# Side-chain changes in a minibinder against a Nocardiopsaceae PH domain-containing protein

The target is a PH domain-containing protein from Nocardiopsaceae, possibly just one domain of it. The site is a helical surface mixing hydrophobic side chains, several arginines and lysines, and a couple of aspartates.

Target sequence: MTDPDLQLTPEEEDFYAKSSITVVFDIFADTATRIGGKYVHLADHAATEEERRHWKAKIYEVRDQRRAADPDDREALVAHIKRWQAEVARLKDR

Starting minibinder, 64 residues: MSEKDRKYIDLAEQFLGSEPVWSERARALTAEELVELLKEARATAEPGTANQISFVLEELEKLQ

A model of the two together, with the target as the first chain:
């Protein structure tokens, strides 16, 4: 069972299906930078050392996922994009 | 290329290396040139990118 918030809309499916793999990878890299930057912000504003370490661990997790990604695997790249966009939205007010 | 240069490039690439421009340009830099490149890039970057560059610069300081 897939989380409905991580499923593509029909419009998103059409866009990613029609986009070149180069464009998809560019969006993947940009989205990784955006969520990573959000985690940096949260780490910098953390109230405790434990909270700071929590957000820093997330920064490294994004790095590891970026490094492990196959730049030719459209479906995997899009899954990361959707998941990270959902995370940015969840953290919007923070 | 020195060991320091390689360590700096390797660290920065882990966070910023998905950028096409980065991988072609940054790998030829000395540690000092890389730090200056990152500072210049941060000055005009969008907020998320600037935050990531700041994080990388802080991590690079730990290698000194």
């Amino acid at each position: 069972m897939t989380d409905p918030d991580l499923q593509l809309t029909p419009e998103e499916e059409d866009f990613y299906a029609k986009s070149s793999i180069t464009v998809v990878f560019d969006i993947f890299a940009d989205t990784a930078t955006r969520i990573g930057g959000k985690y940096v912000h949260l780490a910098d504003h953390a109230a405790t050392e434990e909270e700071r370490r929590h957000w820093k661990a997330k920064i490294y997790e994004v790095r590891d996922q970026r490094r492990a990604a196959d730049p030719d695997d459209r479906e995997a790249l899009v899954a990361h994009i959707k998941r990270w966009q959902a995370e940015v939205a969840r953290l919007k007010d923070r | 290329m020195s060991e320091k240069d390689r360590k700096y490039i390797d660290l920065a690439e882990q966070f910023l290396g998905s950028e096409p421009v980065w991988s072609e340009r940054a790998r030829a830099l000395t540690a000092e040139e890389l730090v200056e490149l990152l500072k210049e890039a941060r000055a005009t970057a969008e907020p998320g990118t600037a935050n990531q560059i700041s994080f990388v610069l802080e991590e690079l300081e730990k290698l000194q």

Every structure here is computed rather than measured, as is every verdict on binding. Each trial modifies the best design so far, called the parent sequence, and is compared with it.

## Trial 1: arginine in place of Glu59

Arginine in place of the binder's Glu59 is expected to weaken binding greatly. The glutamate forms a salt bridge with target Lys56 and a hydrogen bond to target Tyr60, while the variant has no reliable placement. Facing that lysine with a positive charge probably turns attraction into repulsion.

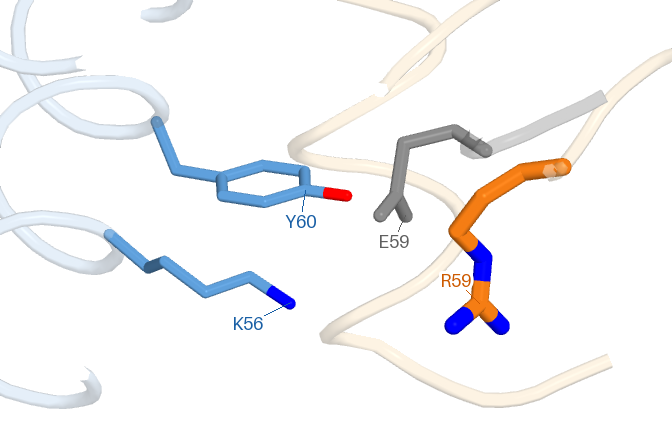
Arginine (orange) in place of Glu59 (gray), overlaid on the parent pose, with target Lys56 and Tyr60 in blue. Only one of the repeated predictions is pictured each time, with dashes for its possible hydrogen bonds; the text follows the consensus of the predictions, so the two can differ.

## Trial 2: asparagine in place of Gln14

Honestly, the mutant with asparagine in place of Gln14 looks like a big step backward in the prediction. Gln14, in the binder's first helix, hydrogen-bonds to target Arg63 and rests against both it and Arg67. Asparagine keeps the amide but is one carbon shorter, so it may not reach.

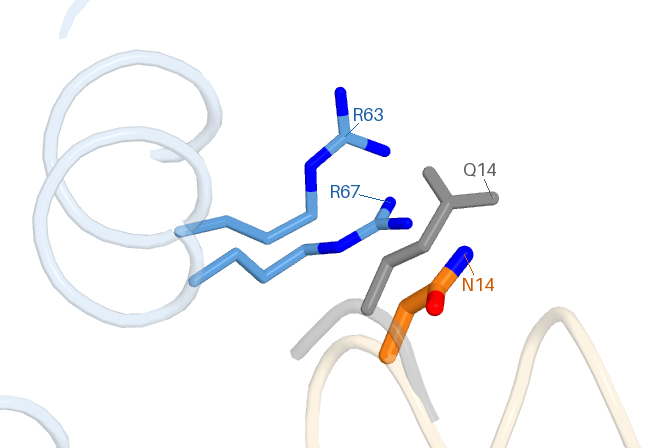
Asparagine in place of Gln14, with target Arg63 and Arg67.

## Trial 3: leucine in place of Phe15, isoleucine in place of Leu16

Leucine in place of Phe15 plus isoleucine in place of Leu16 produces much looser predicted binding than the parent sequence. In the first helix, Phe15 lies against target Ile59, Tyr60 and Arg63, and its backbone hydrogen-bonds to target Arg66, which Leu16 only grazes. Losing the ring is a plausible cause, but this trial cannot separate the two changes.

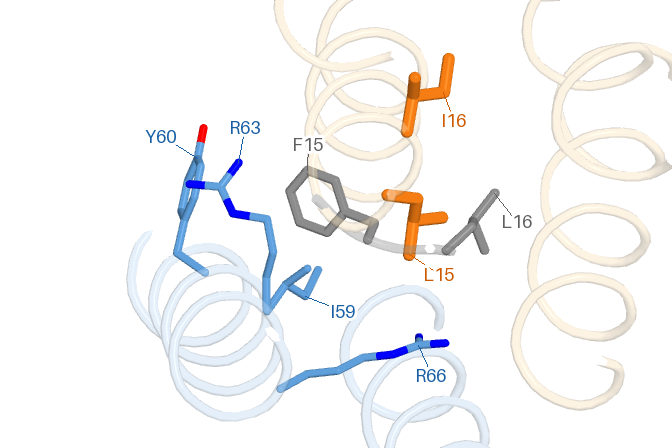
Leucine in place of Phe15 and isoleucine in place of Leu16, with target Ile59, Tyr60, Arg63 and Arg66.

## Trial 4: serine in place of Gly48

Predicted binding, given serine in place of Gly48, drops sharply. This glycine in the binder's fourth helix just brushes target Thr33 and Gly37. The variant cannot be placed with confidence, and those light contacts don't explain so large a loss.

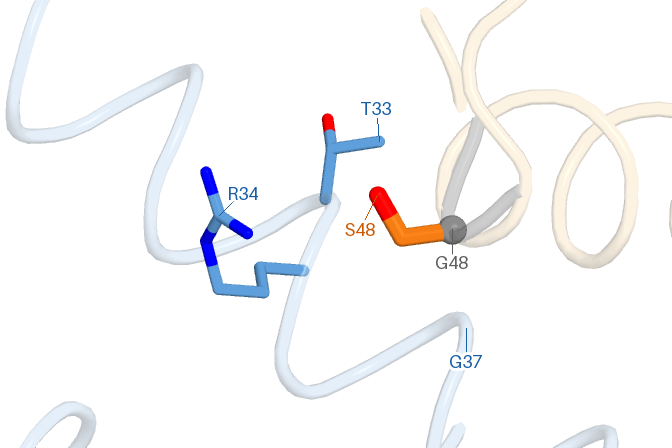
Serine in place of Gly48, overlaid on the parent pose, with target Thr33, Arg34 and Gly37.

## Trial 5: isoleucine in place of Phe15

Isoleucine in place of Phe15 is expected to weaken binding severely. No dependable bound arrangement emerges, so hydrophobicity alone seems insufficient. A shorter, branched side chain probably cannot cover target Ile59, Tyr60 and Arg63 as the flat ring does.

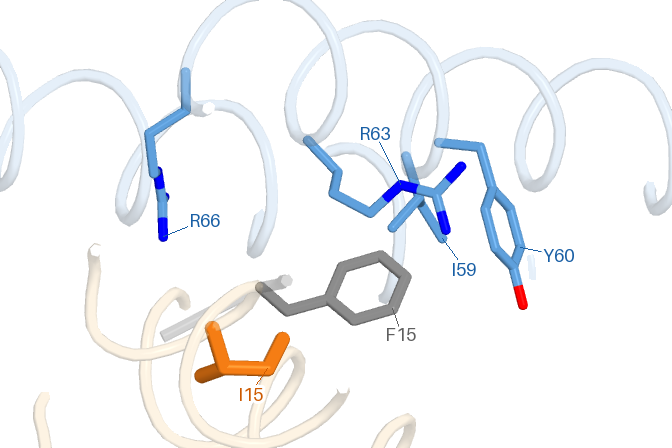
Isoleucine in place of Phe15, overlaid on the parent pose, with target Ile59, Tyr60 and Arg63.

## Trial 6: lysine in place of Glu19

The mutant with lysine in place of Glu19 looks like a major setback in the prediction. This binder loop residue makes only glancing contact with target Ala29 and Thr33. A long positive side chain may sit poorly near the site's arginines, though the modelled complex is too uncertain to show it.

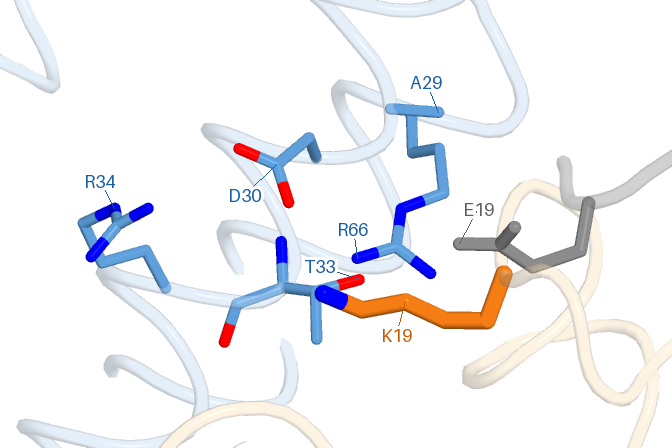
Lysine in place of Glu19, overlaid on the parent pose, with target Ala29, Thr33, Arg34 and Arg66.

## Trial 7: serine in place of Glu19

Serine in place of Glu19, compared with the parent sequence, produces tighter predicted binding. The glutamate's faint contacts go, and serine makes no consistent ones. Elsewhere, binder Phe55 gains packing against target Lys56, while binder Glu46 comes near the like-charged target Asp30. Since serine outranks both glutamate and lysine, the loop may prefer something small and neutral here. Ser19 is carried forward.

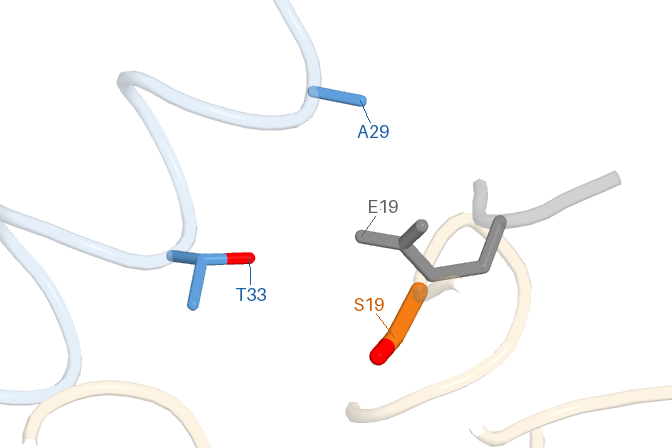
Serine in place of Glu19, with target Ala29 and Thr33.

## Trial 8: tyrosine in place of Gln14

Computed binding, given tyrosine in place of Gln14, drops steeply. No trustworthy fit replaces the glutamine's contacts with target Arg63 and Arg67. Taken with the asparagine result, this suggests that the position needs glutamine's particular reach and flexibility.

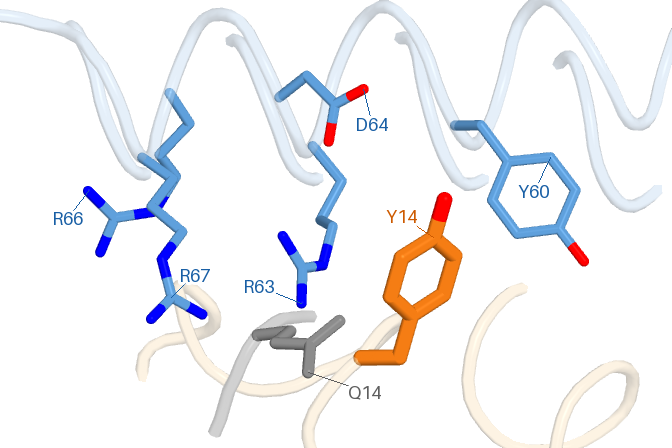
Tyrosine in place of Gln14, with target Tyr60, Arg63 and Arg67.

## Trial 9: aspartate in place of Phe55, isoleucine in place of Glu59

Aspartate in place of Phe55, together with isoleucine in place of Glu59, is expected to weaken binding greatly. From the fourth helix, Phe55 covers target Val40, Lys56, Ile59 and Tyr60. The pair puts a charge against that largely nonpolar patch and removes Glu59's polar links to target Lys56 and Tyr60. Either could account for the loss.

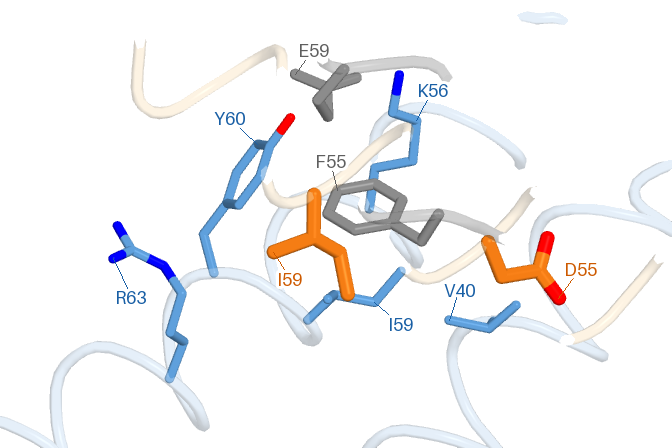
Aspartate in place of Phe55 and isoleucine in place of Glu59, with target Val40, Lys56, Ile59 and Tyr60.

## Trial 10: aspartate in place of Gly17

Honestly, the mutant with aspartate in place of Gly17 looks far worse in the model. This binder loop glycine has no persistent target contact in the parent sequence, so contacts offer no explanation. Perhaps the turn needs backbone angles that glycine adopts most easily.

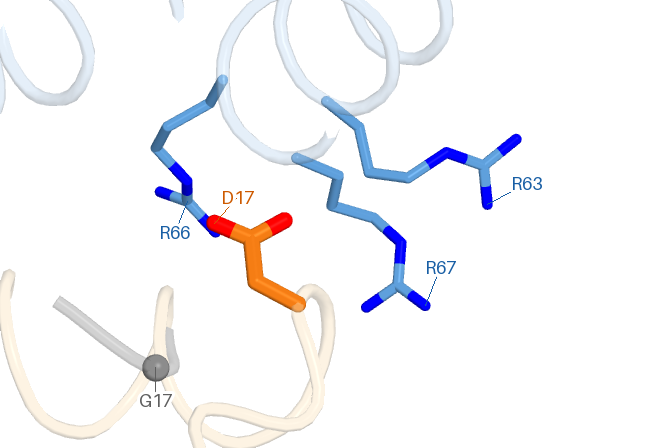
Aspartate in place of Gly17, overlaid on the parent pose, with target Arg63, Arg66 and Arg67.

## Trial 11: valine in place of Glu59

Valine in place of the binder's Glu59 produces much looser computed binding than the parent sequence. Valine can supply neither the salt bridge to target Lys56 nor the hydrogen bond to target Tyr60. Since neutral valine and positive arginine both fare badly, losing the carboxylate seems costly even without repulsion.

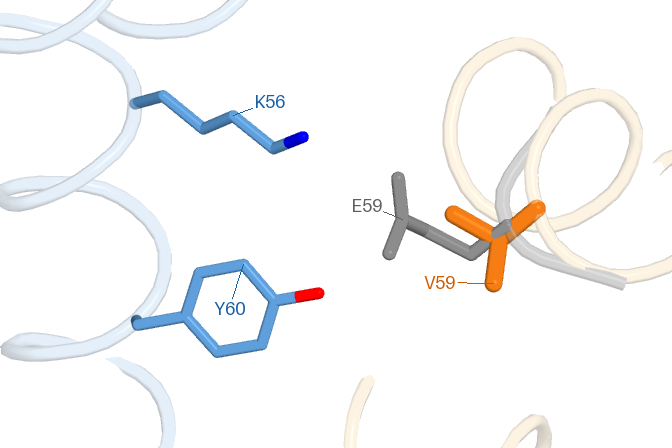
Valine in place of Glu59, overlaid on the parent pose, with target Lys56 and Tyr60.

## Trial 12: aspartate in place of Leu16

Predicted binding, given aspartate in place of Leu16, falls a long way. Leucine hardly meets target Arg66, and no convincing complex shows aspartate pairing with it. The cause may be internal, since aspartate is a poorer helix former and could unsettle the binder's first helix.

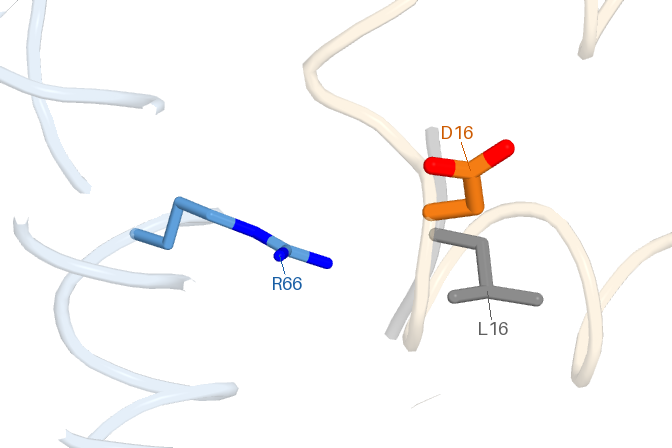
Aspartate in place of Leu16, overlaid on the parent pose, with target Arg66.

## Trial 13: glycine in place of Leu16, asparagine in place of Ser18

Glycine in place of Leu16 with asparagine in place of Ser18 is expected to weaken binding drastically. In the parent sequence, Leu16 skims target Arg66 and the loop's Ser18 leans on target Phe25. Glycine might loosen the helix, or asparagine might crowd the loop; the effects cannot be told apart.

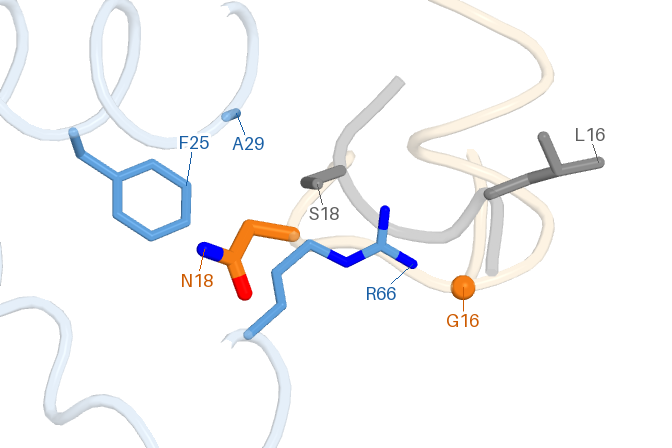
Glycine in place of Leu16 and asparagine in place of Ser18, overlaid on the parent pose, with target Phe25, Ala29 and Arg66.

## Trial 14: aspartate in place of Gly48

The mutant with aspartate in place of Gly48 looks like a large improvement in the prediction. Where glycine only brushes target Thr33 and Gly37, aspartate settles against target Arg34, Gly37 and Lys38. The like-charge approach of binder Glu46 to target Asp30 also disappears. No salt bridge is seen, but a negative charge beside two basic residues plausibly supplies what serine could not. Asp48 joins Ser19 in the parent sequence.

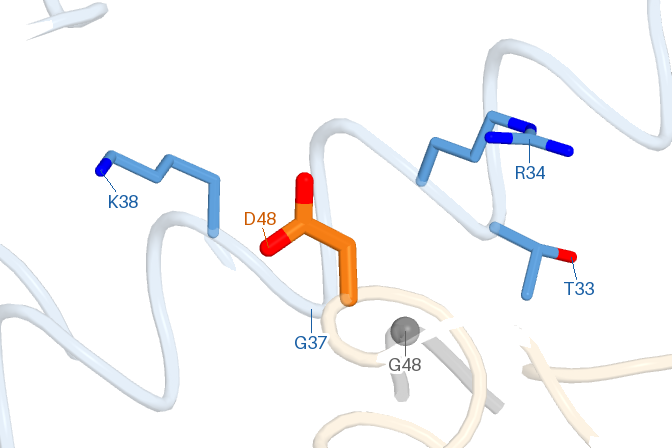
Aspartate in place of Gly48, with target Thr33, Arg34, Gly37 and Lys38.

## Trial 15: tyrosine in place of Asp48

Tyrosine in place of Asp48 produces far looser predicted binding than the new parent sequence. It removes the charge beside target Arg34 and Lys38 and adds a bulky ring near target Gly37. That fits a preference for a compact acid here.

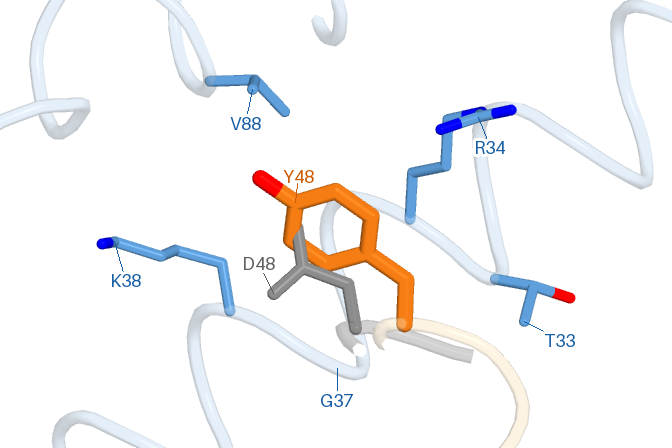
Tyrosine in place of Asp48, with target Arg34, Gly37 and Lys38.

## Trial 16: lysine in place of Phe15

Modelled binding, given lysine in place of Phe15, plunges. The ring's packing against target Ile59, Tyr60 and Arg63 has no credible replacement. Lysine offers a narrower nonpolar surface, and the target's nearby arginines probably repel it.

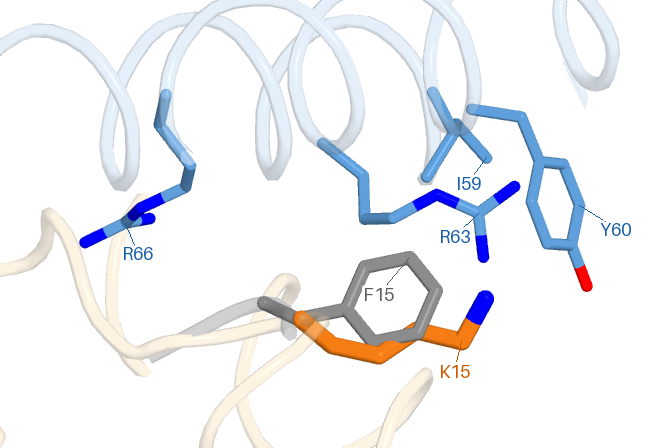
Lysine in place of Phe15, overlaid on the parent pose, with target Ile59, Tyr60, Arg63 and Arg66.

## Trial 17: glycine in place of Ser18, lysine in place of Pro20

Glycine in place of Ser18 plus lysine in place of Pro20 is expected to improve binding. Binder position 18 stays peripheral, grazing target Phe25 and Ala29 and trading a light touch on target Arg66 for one on Asp26. Pro20 has no regular partner, whereas Lys20 engages target Asp30 through packing, a salt bridge and a backbone hydrogen bond. Binder Ser19 now meets that aspartate too. Lysine makes the visible gains, but glycine may help the loop adjust, so neither gets sole credit. Both are kept.

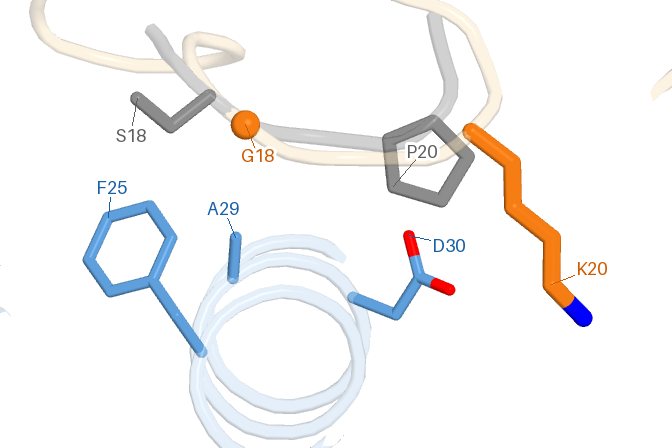
Glycine in place of Ser18 and lysine in place of Pro20, with target Phe25, Ala29 and Asp30.

## Trial 18: glutamine in place of Phe15

Honestly, the mutant with glutamine in place of Phe15 looks like a long step backward in the model. It finds no well-defined seat on the target. A polar amide is presumably a poor substitute for the ring against target Ile59, Tyr60 and Arg63.

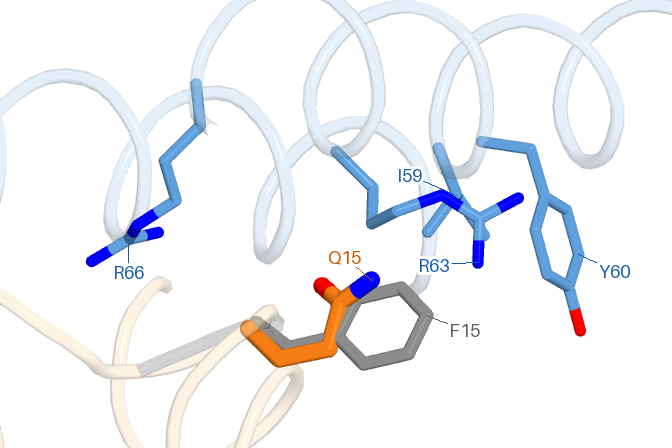
Glutamine in place of Phe15, overlaid on the parent pose, with target Ile59, Tyr60 and Arg63.

## Trial 19: aspartate in place of Phe15

Aspartate in place of Phe15 produces much looser predicted binding than the parent sequence. It forms a salt bridge with target Arg66, but the ring's packing is gone. Binder Gln14 also loses its hydrogen bond to target Arg63 and its contact with Arg67, and binder Ser19 leaves target Ala29. The new charge pair apparently cannot repay those losses.

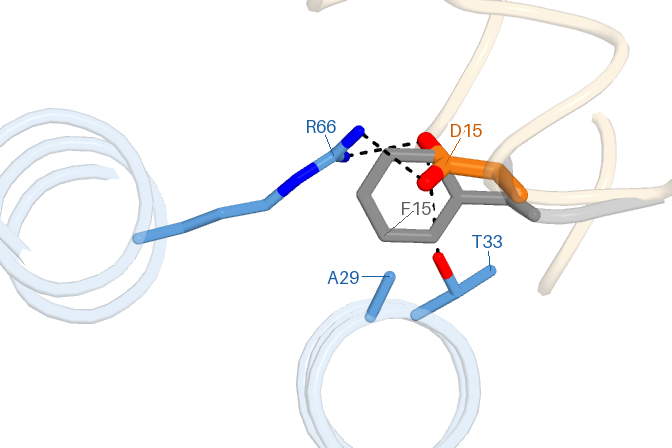
Aspartate in place of Phe15, with the parent binder overlaid on the new pose beside target Ala29, Thr33 and Arg66.

## The best design and what this target wants

The best design comes from trial 17. It carries Gly18, Ser19, Lys20 and Asp48, has a confidently modelled interface, and is predicted to bind far better than the start.

Final sequence: MSEKDRKYIDLAEQFLGGSKVWSERARALTAEELVELLKEARATAEPDTANQISFVLEELEKLQ

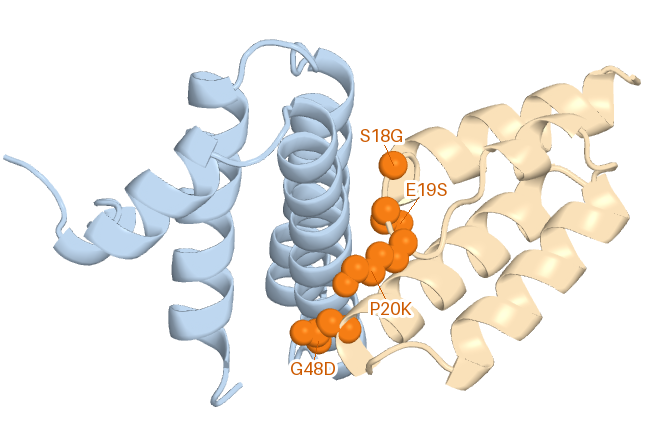
The whole final complex, with the target pale blue, the binder pale orange and side chains that differ from the start as orange spheres.

The predictions favor an aromatic center, with binder Phe15 and Phe55 sharing target Ile59 and Tyr60. The evidence is strongest for Phe15, since Phe55 is changed only in a pair. Around it they favor glutamine at binder position 14, reaching target Arg63, and glutamate at 59, which keeps its hydrogen bond to target Tyr60 in the final model, though not its earlier salt bridge. Binder Thr49, Asn51 and Gln52 add contacts between target Thr33 and Val40 but are untested.

Charge preferences appear local. The models favor aspartate at binder position 48, beside target Arg34 and Lys38, and a loop with small residues at 18 and 19 and lysine at 20, facing target Asp30.

They disfavor aliphatic, polar or charged substitutes for binder Phe15, a shorter or bulkier residue at 14, loss of the acid at 59, lysine at 19, and serine or tyrosine at 48. They also favor keeping binder Leu16 and Gly17, the latter making a backbone hydrogen bond to target Arg66 in the final model. A residue with little target contact is not necessarily free to change.